# A minibinder against a protein-tyrosine-phosphatase from Emiliania huxleyi

The starting design was a helical minibinder of 65 residues that laid its first helix against a protein-tyrosine-phosphatase from Emiliania huxleyi. All structures and outcomes described here were computed, and none was measured in an assay.

Target sequence: MSQASAATFSSTPQGHPFCLRVPLAKATANRCAGCGLDIRRHSREEVTDEQLLADDGKSSVVLPGELAVGSYKAALAVCREEHATNAVLNCAGYRLHAFLPATRAAFDRLRLESPPRLLDLEWEDSEAFRIPLEDLERGLAWASDRVRAGQMVLVNCAQGKSRSGTMAVAYVMRRLNLPVEEALTRVQQARPLVEPNSAFLEALRAFEGEIRAGGASLPAVLV

Starting binder sequence: MDYGLTTTEKETIAIIFEEHYDELKDMSDEEIREFVYELLKDLYDEEKIQDMVNGHLDYFQANKR

Structure prediction before any mutation:
Amino acid sequence: MSQASAATFSSTPQGHPFCLRVPLAKATANRCAGCGLDIRRHSREEVTDEQLLADDGKSSVVLPGELAVGSYKAALAVCREEHATNAVLNCAGYRLHAFLPATRAAFDRLRLESPPRLLDLEWEDSEAFRIPLEDLERGLAWASDRVRAGQMVLVNCAQGKSRSGTMAVAYVMRRLNLPVEEALTRVQQARPLVEPNSAFLEALRAFEGEIRAGGASLPAVLV
Amino acid sequence: MDYGLTTTEKETIAIIFEEHYDELKDMSDEEIREFVYELLKDLYDEEKIQDMVNGHLDYFQANKR
Repeated sequence: MSQASAATFSSTPQGHPFCLRVPLAKATANRCAGCGLDIRRHSREEVTDEQLLADDGKSSVVLPGELAVGSYKAALAVCREEHATNAVLNCAGYRLHAFLPATRAAFDRLRLESPPRLLDLEWEDSEAFRIPLEDLERGLAWASDRVRAGQMVLVNCAQGKSRSGTMAVAYVMRRLNLPVEEALTRVQQARPLVEPNSAFLEALRAFEGEIRAGGASLPAVLV
Repeated sequence: MDYGLTTTEKETIAIIFEEHYDELKDMSDEEIREFVYELLKDLYDEEKIQDMVNGHLDYFQANKR
């Protein structure tokens, strides 16, 4: 099984400890999204949650050529590499990237392009925070426009776990017309540590209802 | 200590301490407060910055290499 067309796909050597959070019987594929190996060759007993969740700064490709998820470190890498084909959807707010003058300037450069290659959403990772539906729609529309222009979108938050995971799930739901559970599984296959908090799961279920009410609406992406 | 910080504020201070570890590890607490203030003064008021630093500082000192 080849992922050769994925620009930012992260590959892990054979035998890495744990890549998939859902039971194998419920997965749509037998392959680990992180390493490509049969999922049955992985052992949870050899991996602690701390080891699984260690942030290596790499992005996780969810949809090849379209969408990846990562922590703030992945966003910094995009900024430092200055690749014209990458765009950043930051779900953790402007201030997350503003703490260094040099980093702020590079990110502001992306924001000031026409069209922008960076969009900020101001989400708190708290069960008290309610994601505005218009933010989901704005983020999805912007990301789809970036992909139509030939760019790949990195969705980030601080850890690449809850906020950015939620946005990625919403993108997959609309792009592939999948229910929340299948979309979450797909994102978790690419990035096992993705775990929207309970309020964000509620937001995704409400969003699922909006997709169903609107019919088989397809994203603007032509792939 | 929580100091009433949002998740974003806690994340911001944690990232600053991680990304500047090599500079901060040899600083006194007061030097750290000054260093962080200069980074954040355009984003937060002084009282908030001090709360953010003080909320993370004990963890940082306990977990230095």

Near the start of helix 1, the binder's Thr6, Thr7 and Thr8 met the target loop carrying Glu124 and Asp125, with Thr7 and Thr8 making hydrogen bonds. Binder Glu11 touched target Ala158 and formed a salt bridge with Arg163. Further along, Ile15 lay against target Tyr72 and Phe99, Ile16 against Phe99 and His20 against Leu100, while Glu19 hydrogen-bonded to Tyr72.

A binder loop supplied the other contacts. Its Asp42 paired with target Arg104, Leu43 touched Ala98 and made a backbone hydrogen bond to Arg95, and Tyr44 rested against Arg95. Each step was made on, and compared with, the current lead, meaning the best design up to that point. Mutations always refer to the binder.

## Step 1: I15W

Introducing I15W brought a decline in predicted binding. Ile15, in helix 1, had fitted against the target's Tyr72 and Phe99, but with tryptophan the complex could not be modelled reliably. Although an indole can pair well with aromatic rings, it probably needed more room than this site offered. The starting design remained the lead.

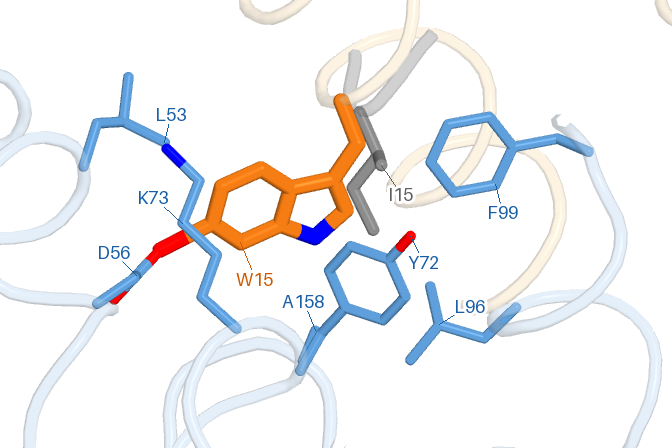
I15W near target Tyr72, Leu96 and Phe99, with the old side chain in gray, the new one in orange and target residues in blue. Here and below, any dashes link polar atoms that lie close in one sampled model; the text counts only contacts that most of the models share.

## Step 2: H20L

In the H20L variant, predicted recognition of the target was better. Both the old histidine and the new leucine, further along helix 1, touched target Leu100, and the binder shifted its seating. An aliphatic side chain is plausibly a better partner for leucine than a polar imidazole, which is costly to take out of water. This variant became the current lead.

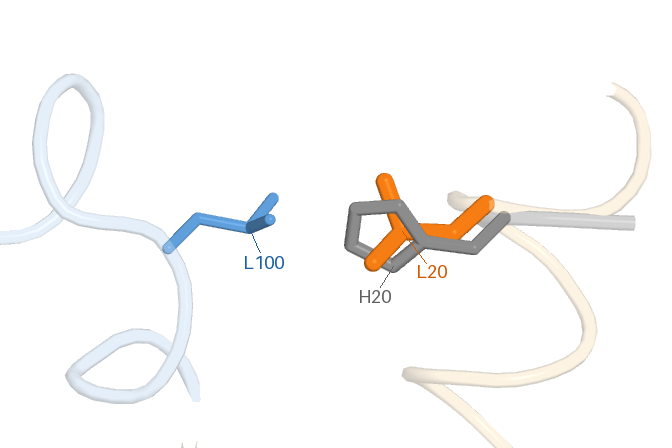
H20L beside target Leu100.

## Step 3: E11K + E19D + L20I + L43I

The combination E11K + E19D + L20I + L43I was predicted to be strongly affinity-reducing, and no dependable binding mode emerged. All four original residues had touched the target. Lysine at 11 would put a positive charge where glutamate had paired with target Arg163, and the shorter Asp19 might not reach Tyr72. The isoleucines moved the side-chain branch closer to the backbone at positions facing target Leu100 and Ala98. Charge reversal was an obvious suspect, but the effects could not be separated. The set was discarded.

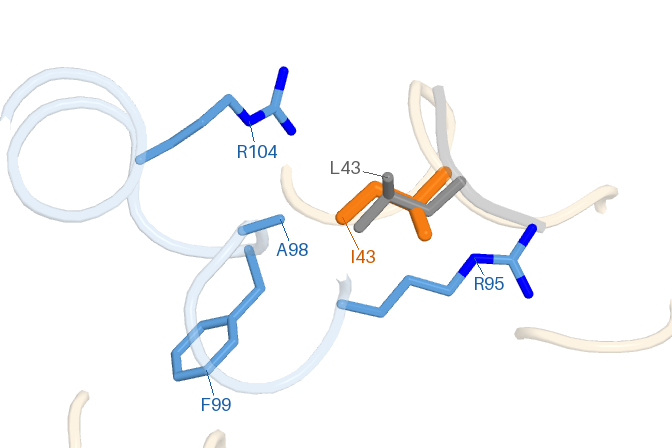
L43I near target Arg95, Ala98, Phe99 and Arg104, with the variant laid onto the earlier design's pose.

## Step 4: T12I + Q61H

With T12I + Q61H came an improvement in predicted binding. Thr12, in helix 1, had only grazed target Arg95, whereas isoleucine reached Arg95, Leu96 and Phe99. Exchanging a hydroxyl for a hydrocarbon branch suits such a surface, since even arginine offers a nonpolar stem. Position 61, in helix 3, made no lasting contact before or after.

Elsewhere, binder Thr8 gained a hydrogen bond to target Arg163 and Leu39 met Leu100, while Glu19 lost its packing against Tyr72. The contacts pointed to Ile12, although this step alone could not prove its role. Both mutations entered the current lead.

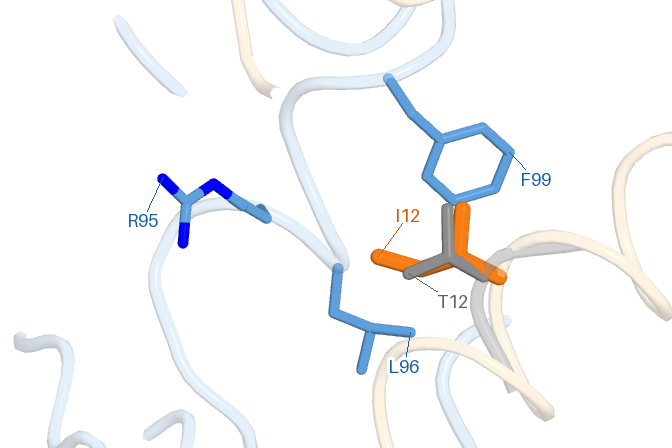
T12I among target Arg95, Leu96 and Phe99.

## Step 5: A14K + L20H

For the A14K + L20H variant, modelled recognition was poorer. Neither alanine nor lysine at 14, in helix 1, engaged the target. Restoring His20 removed what had become a light touch on target Leu100, and binder Leu39 also lost that partner. This agreed with the preference for leucine in step 2, though Lys14 may have contributed. Neither mutation was kept.

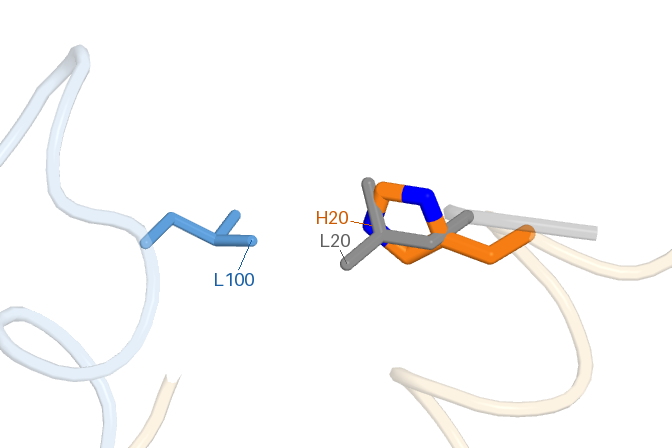
L20H near target Leu100.

## Step 6: L43W

The prediction marked L43W as affinity-reducing. In the current lead, the loop residue Leu43 lay against target Arg95, Ala98 and Phe99 and made a backbone hydrogen bond to Arg95. Tryptophan kept those packing partners and added Tyr94, but lost the hydrogen bond. Binder Ile15 and Glu19 gained contacts with target Leu96 and Tyr72, respectively, while the bond from Thr8 to Arg163 disappeared. The large ring may have bought extra surface at the expense of hydrogen-bond geometry. Leu43 stayed.

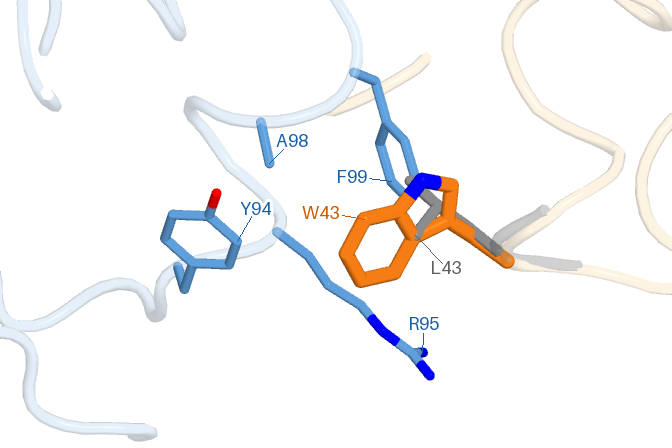
L43W near target Tyr94, Arg95, Ala98 and Phe99, with the old binder laid onto the new pose.

## Step 7: T8R + Y44E

Making T8R + Y44E produced a steep decline in predicted binding and left the binder's placement uncertain. Thr8, early in helix 1, had hydrogen-bonded to both target Glu124 and Arg163. Arginine might complement the glutamate, but it is much longer and would bring a like charge near Arg163. In the loop, Glu44 offered an opposite charge to target Arg95 but gave up the ring that had rested against it. Either change could have been responsible, and both were dropped.

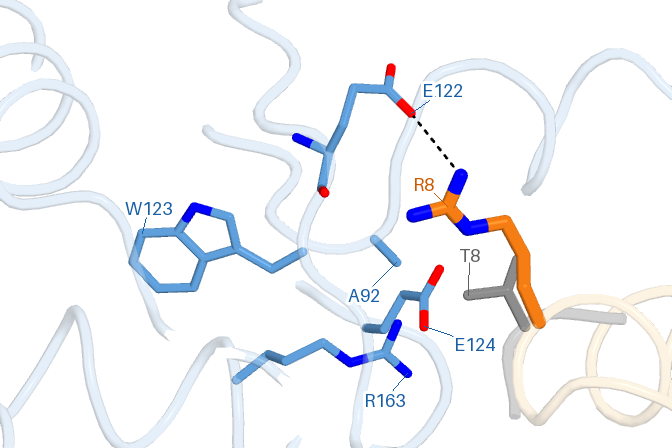
T8R near target Trp123, Glu124 and Arg163.

## Step 8: F60Y

In the F60Y variant, predicted recognition was intact. The mutation added a hydroxyl to a ring in helix 3, and neither residue made a persistent contact with the target. The lead did not change.

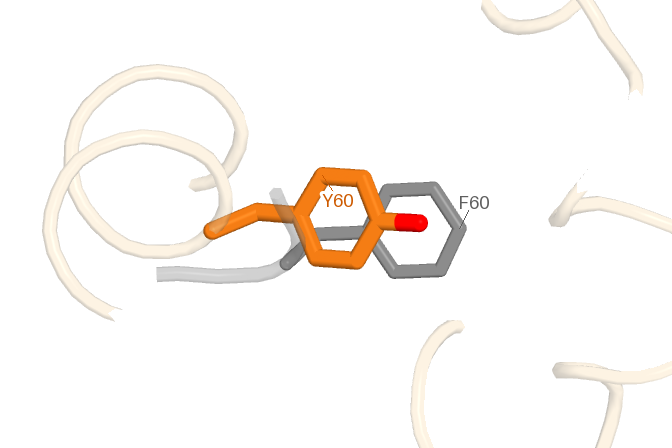
F60Y, with no target residue close enough to be drawn.

## Step 9: K25E + N54D

The pair K25E + N54D was computed to be roughly affinity-neutral. It made the binder more negative at positions in helices 1 and 3 that stayed clear of the target. Binder Leu39 lost a contact with target Pro101 without evident cost. The pair was not adopted.

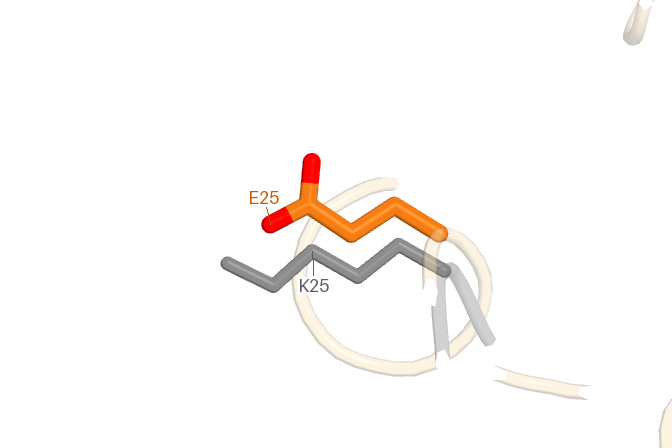
K25E, with no target residue near enough to show.

## Step 10: A62K

Introducing A62K gave no real shift in predicted binding. This late position in helix 3 had no steady partner on the target as alanine or lysine, which probably explained why the added charge was tolerated. The current lead stood.

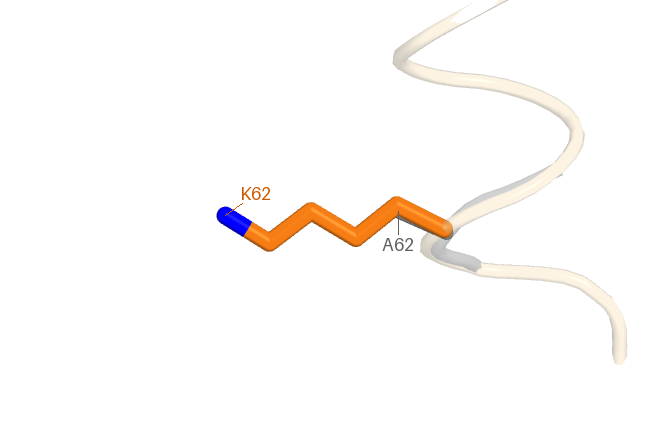
A62K, with the old binder laid onto the new pose and no target residue within drawing range.

## Step 11: L43Y

In the L43Y variant, predicted recognition was poorer. Of leucine's partners on the target, tyrosine retained only Phe99, losing Ala98 and Arg95 along with the backbone hydrogen bond. Helix 1 also adjusted: Ile15 gained target Leu96 and Glu19 gained packing against Tyr72 and Leu100, but Ile12 lost Leu96 and Thr8 lost Arg163. As with tryptophan, a rigid ring seemed unable to reproduce leucine's fit. The mutation was set aside.

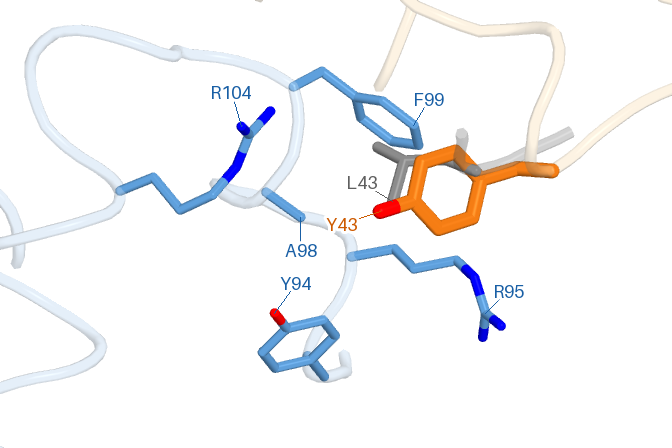
L43Y near target Tyr94, Arg95, Ala98, Phe99 and Arg104.

## Step 12: I12T + L20F + M27K + H61Q

The set I12T + L20F + M27K + H61Q was predicted to be affinity-reducing. Threonine at 12 held on to target Phe99 but gave up Arg95 and Leu96. Phe20 made fuller contact with target Leu100 than leucine had, while loop position 27 and helix 3 position 61 remained off the interface. The contacts of binder Thr8 with Arg163 and Leu39 with Leu100 were lost too. Weaker packing at 12 was a plausible cause, and the merit of Phe20 remained unresolved. None of these mutations was carried forward.

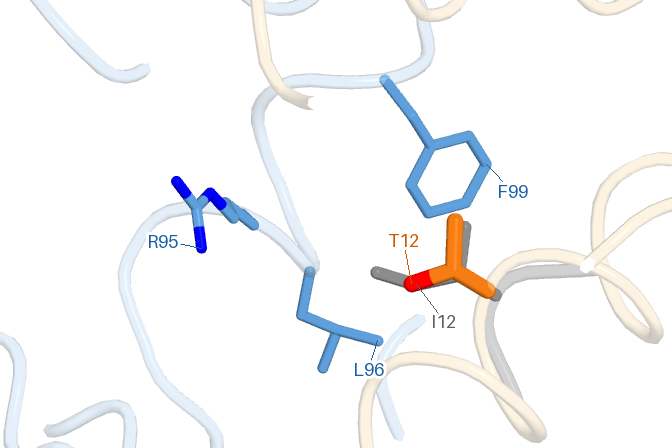
I12T beside target Arg95, Leu96 and Phe99.

## Step 13: E18D + L43A

Introducing E18D + L43A led to a decline in predicted binding. In helix 1, Asp18 formed a salt bridge with target Lys73, which glutamate had only brushed. Ala43, however, kept only target Phe99 and lost the backbone hydrogen bond to Arg95. Other contacts were reshuffled: binder Glu19 and Leu20 settled against Leu100 and Ile15 traded Phe99 for Leu96, while Ile12 lost Leu96 and Thr8 lost Arg163.

A methyl group probably left too much of leucine's space empty, and any benefit from the salt bridge was insufficient. Together with the aromatic variants, this suggested a need for a particular size and shape at 43. The lead was unchanged.

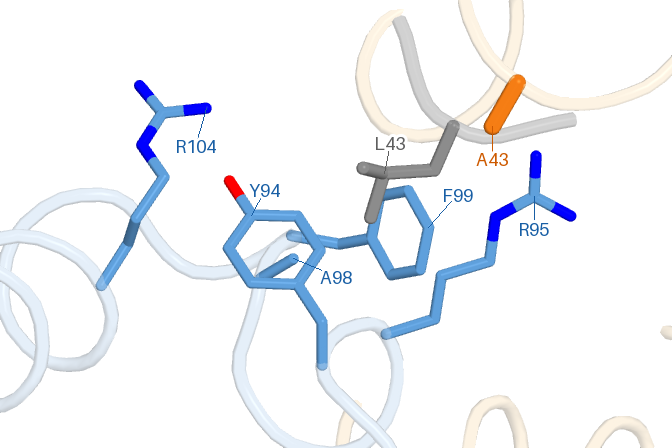
L43A near target Arg95, Ala98 and Phe99.

## Step 14: A14E + H56F + F60Y + A62K

In the A14E + H56F + F60Y + A62K variant, predicted recognition was better. None of these positions, one in helix 1 and the rest in helix 3, held a steady target contact before or after. Elsewhere, binder Glu19 regained its packing against target Tyr72 and Leu20 closed on Leu100, while Leu40 lost Phe99.

The contacts did not explain how the mutations helped. F60Y and A62K had each been neutral alone, so Glu14, Phe56 or the combination may have acted indirectly, perhaps through the binder's own fold. All four entered the current lead.

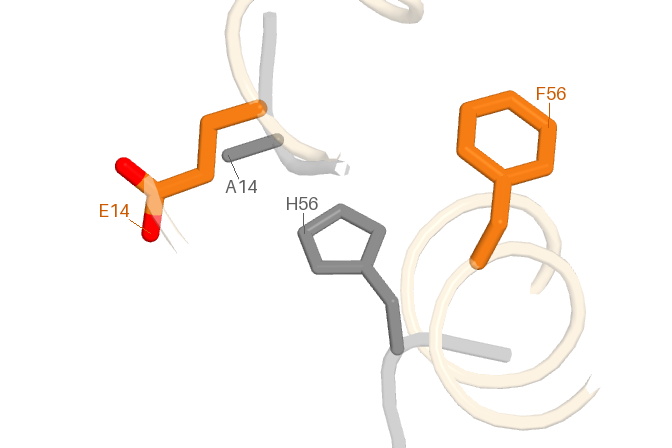
A14E and H56F, with no target residue close enough to appear.

## Step 15: I12T

On its own, I12T was computed to be affinity-reducing. Isoleucine had spanned target Arg95, Leu96 and Phe99, whereas the smaller, more polar threonine kept no stable contact. This single reversal isolated the value of Ile12 and supported the reading of steps 4 and 12. Isoleucine was retained.

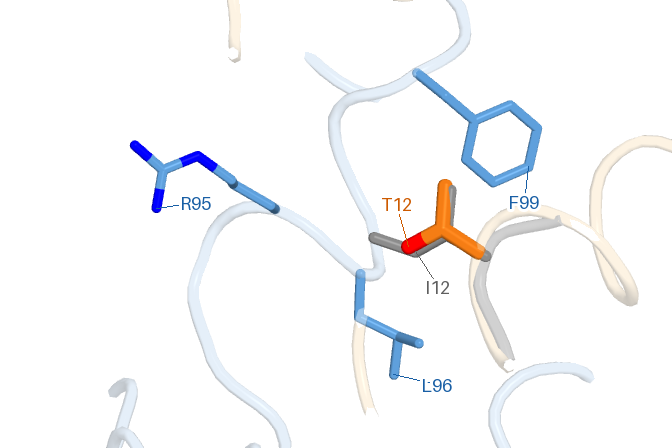
I12T facing target Arg95, Leu96 and Phe99.

## Step 16: L24M + I49V

With L24M + I49V, there was little or no shift in predicted binding. Both were conservative hydrophobic exchanges, in helices 1 and 3, at positions that did not engage the target. Binder Glu11 came close to the like-charged target Asp125 without an apparent penalty. The current lead was kept.

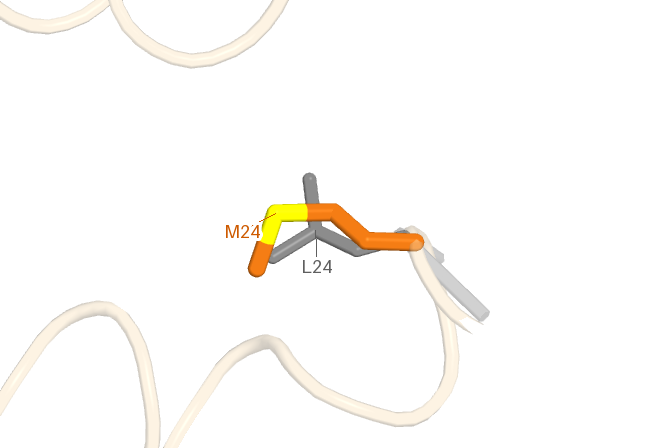
L24M, with no target residue nearby to draw.

## Step 17: I12Y

For the I12Y variant, predicted recognition was far poorer. Tyrosine still touched target Arg95, Leu96 and Phe99, and it added a hydrogen bond to the backbone of Ala92. Binder Leu43 gained target Tyr94, while Glu11 approached the negative Asp125. These contacts did not account for so large a loss, especially as the same approach of charges had been tolerated in step 16. The long ring may have strained a site better matched to isoleucine. The mutation was rejected.

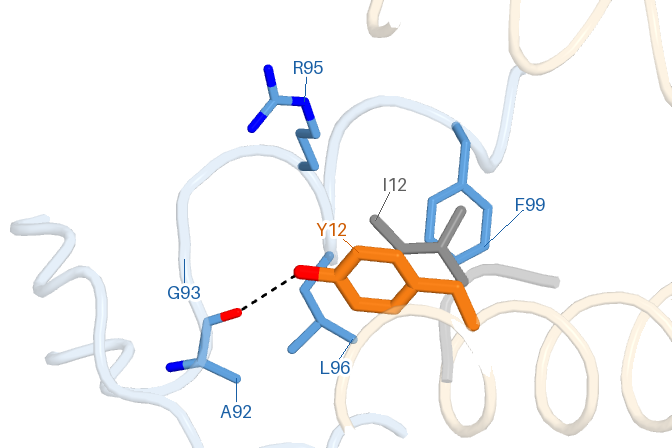
I12Y among target Ala92, Arg95, Leu96 and Phe99.

## The resulting design

The best design overall came from step 14 and carried T12I + A14E + H20L + H56F + F60Y + Q61H + A62K. Its predicted binding was far better than that of the starting design, and its interface was modelled with confidence.

Final binder sequence: MDYGLTTTEKEIIEIIFEELYDELKDMSDEEIREFVYELLKDLYDEEKIQDMVNGFLDYYHKNKR

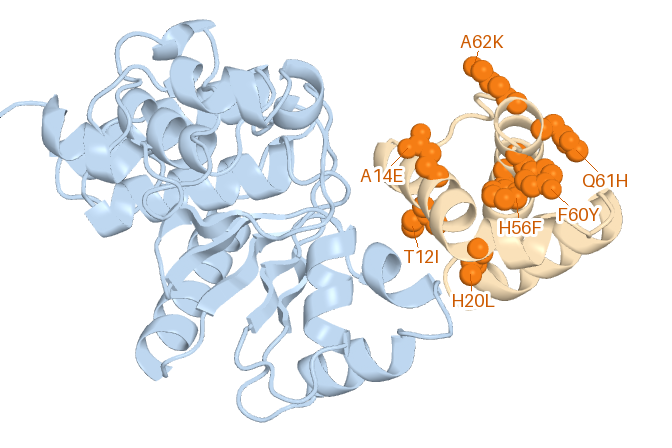
The whole final complex, with the target in pale blue, the binder in pale orange and side chains that differ from the start as orange spheres.

## What the target asks of a binder

The predictions favored medium-sized aliphatic side chains on the target surface running from Arg95 to Leu100. Binder Ile12 covered Arg95, Leu96 and Phe99, Ile15 lay against Tyr72 and Phe99, and Leu20 met Leu100. Leu43 combined close packing with a backbone hydrogen bond to Arg95. Ile16, Leu39 and Tyr44 completed the cover at target Phe99, Pro101 and Arg95, respectively.

Around this patch, the favored design used small hydrogen-bonding residues and acidic side chains. Binder Thr7 and Thr8 held the target's Glu124 and Asp125 loop, with Thr8 also reaching Arg163. Glu11 and Glu18 paired with target Arg163 and Lys73, and Glu19 hydrogen-bonded to Tyr72. These polar residues were never mutated alone, so their individual importance was less certain.

The predictions disfavored tyrosine or threonine at 12, tryptophan at 15, histidine at 20 and either tryptophan or tyrosine at 43. Variants that included alanine at 43, or a positive charge at 8 or 11, also fared badly. Positions away from the interface were mostly tolerant. At the interface, extra contacts did not guarantee better predicted binding, and the favored side chains were those that fitted the space while preserving the surrounding hydrogen bonds.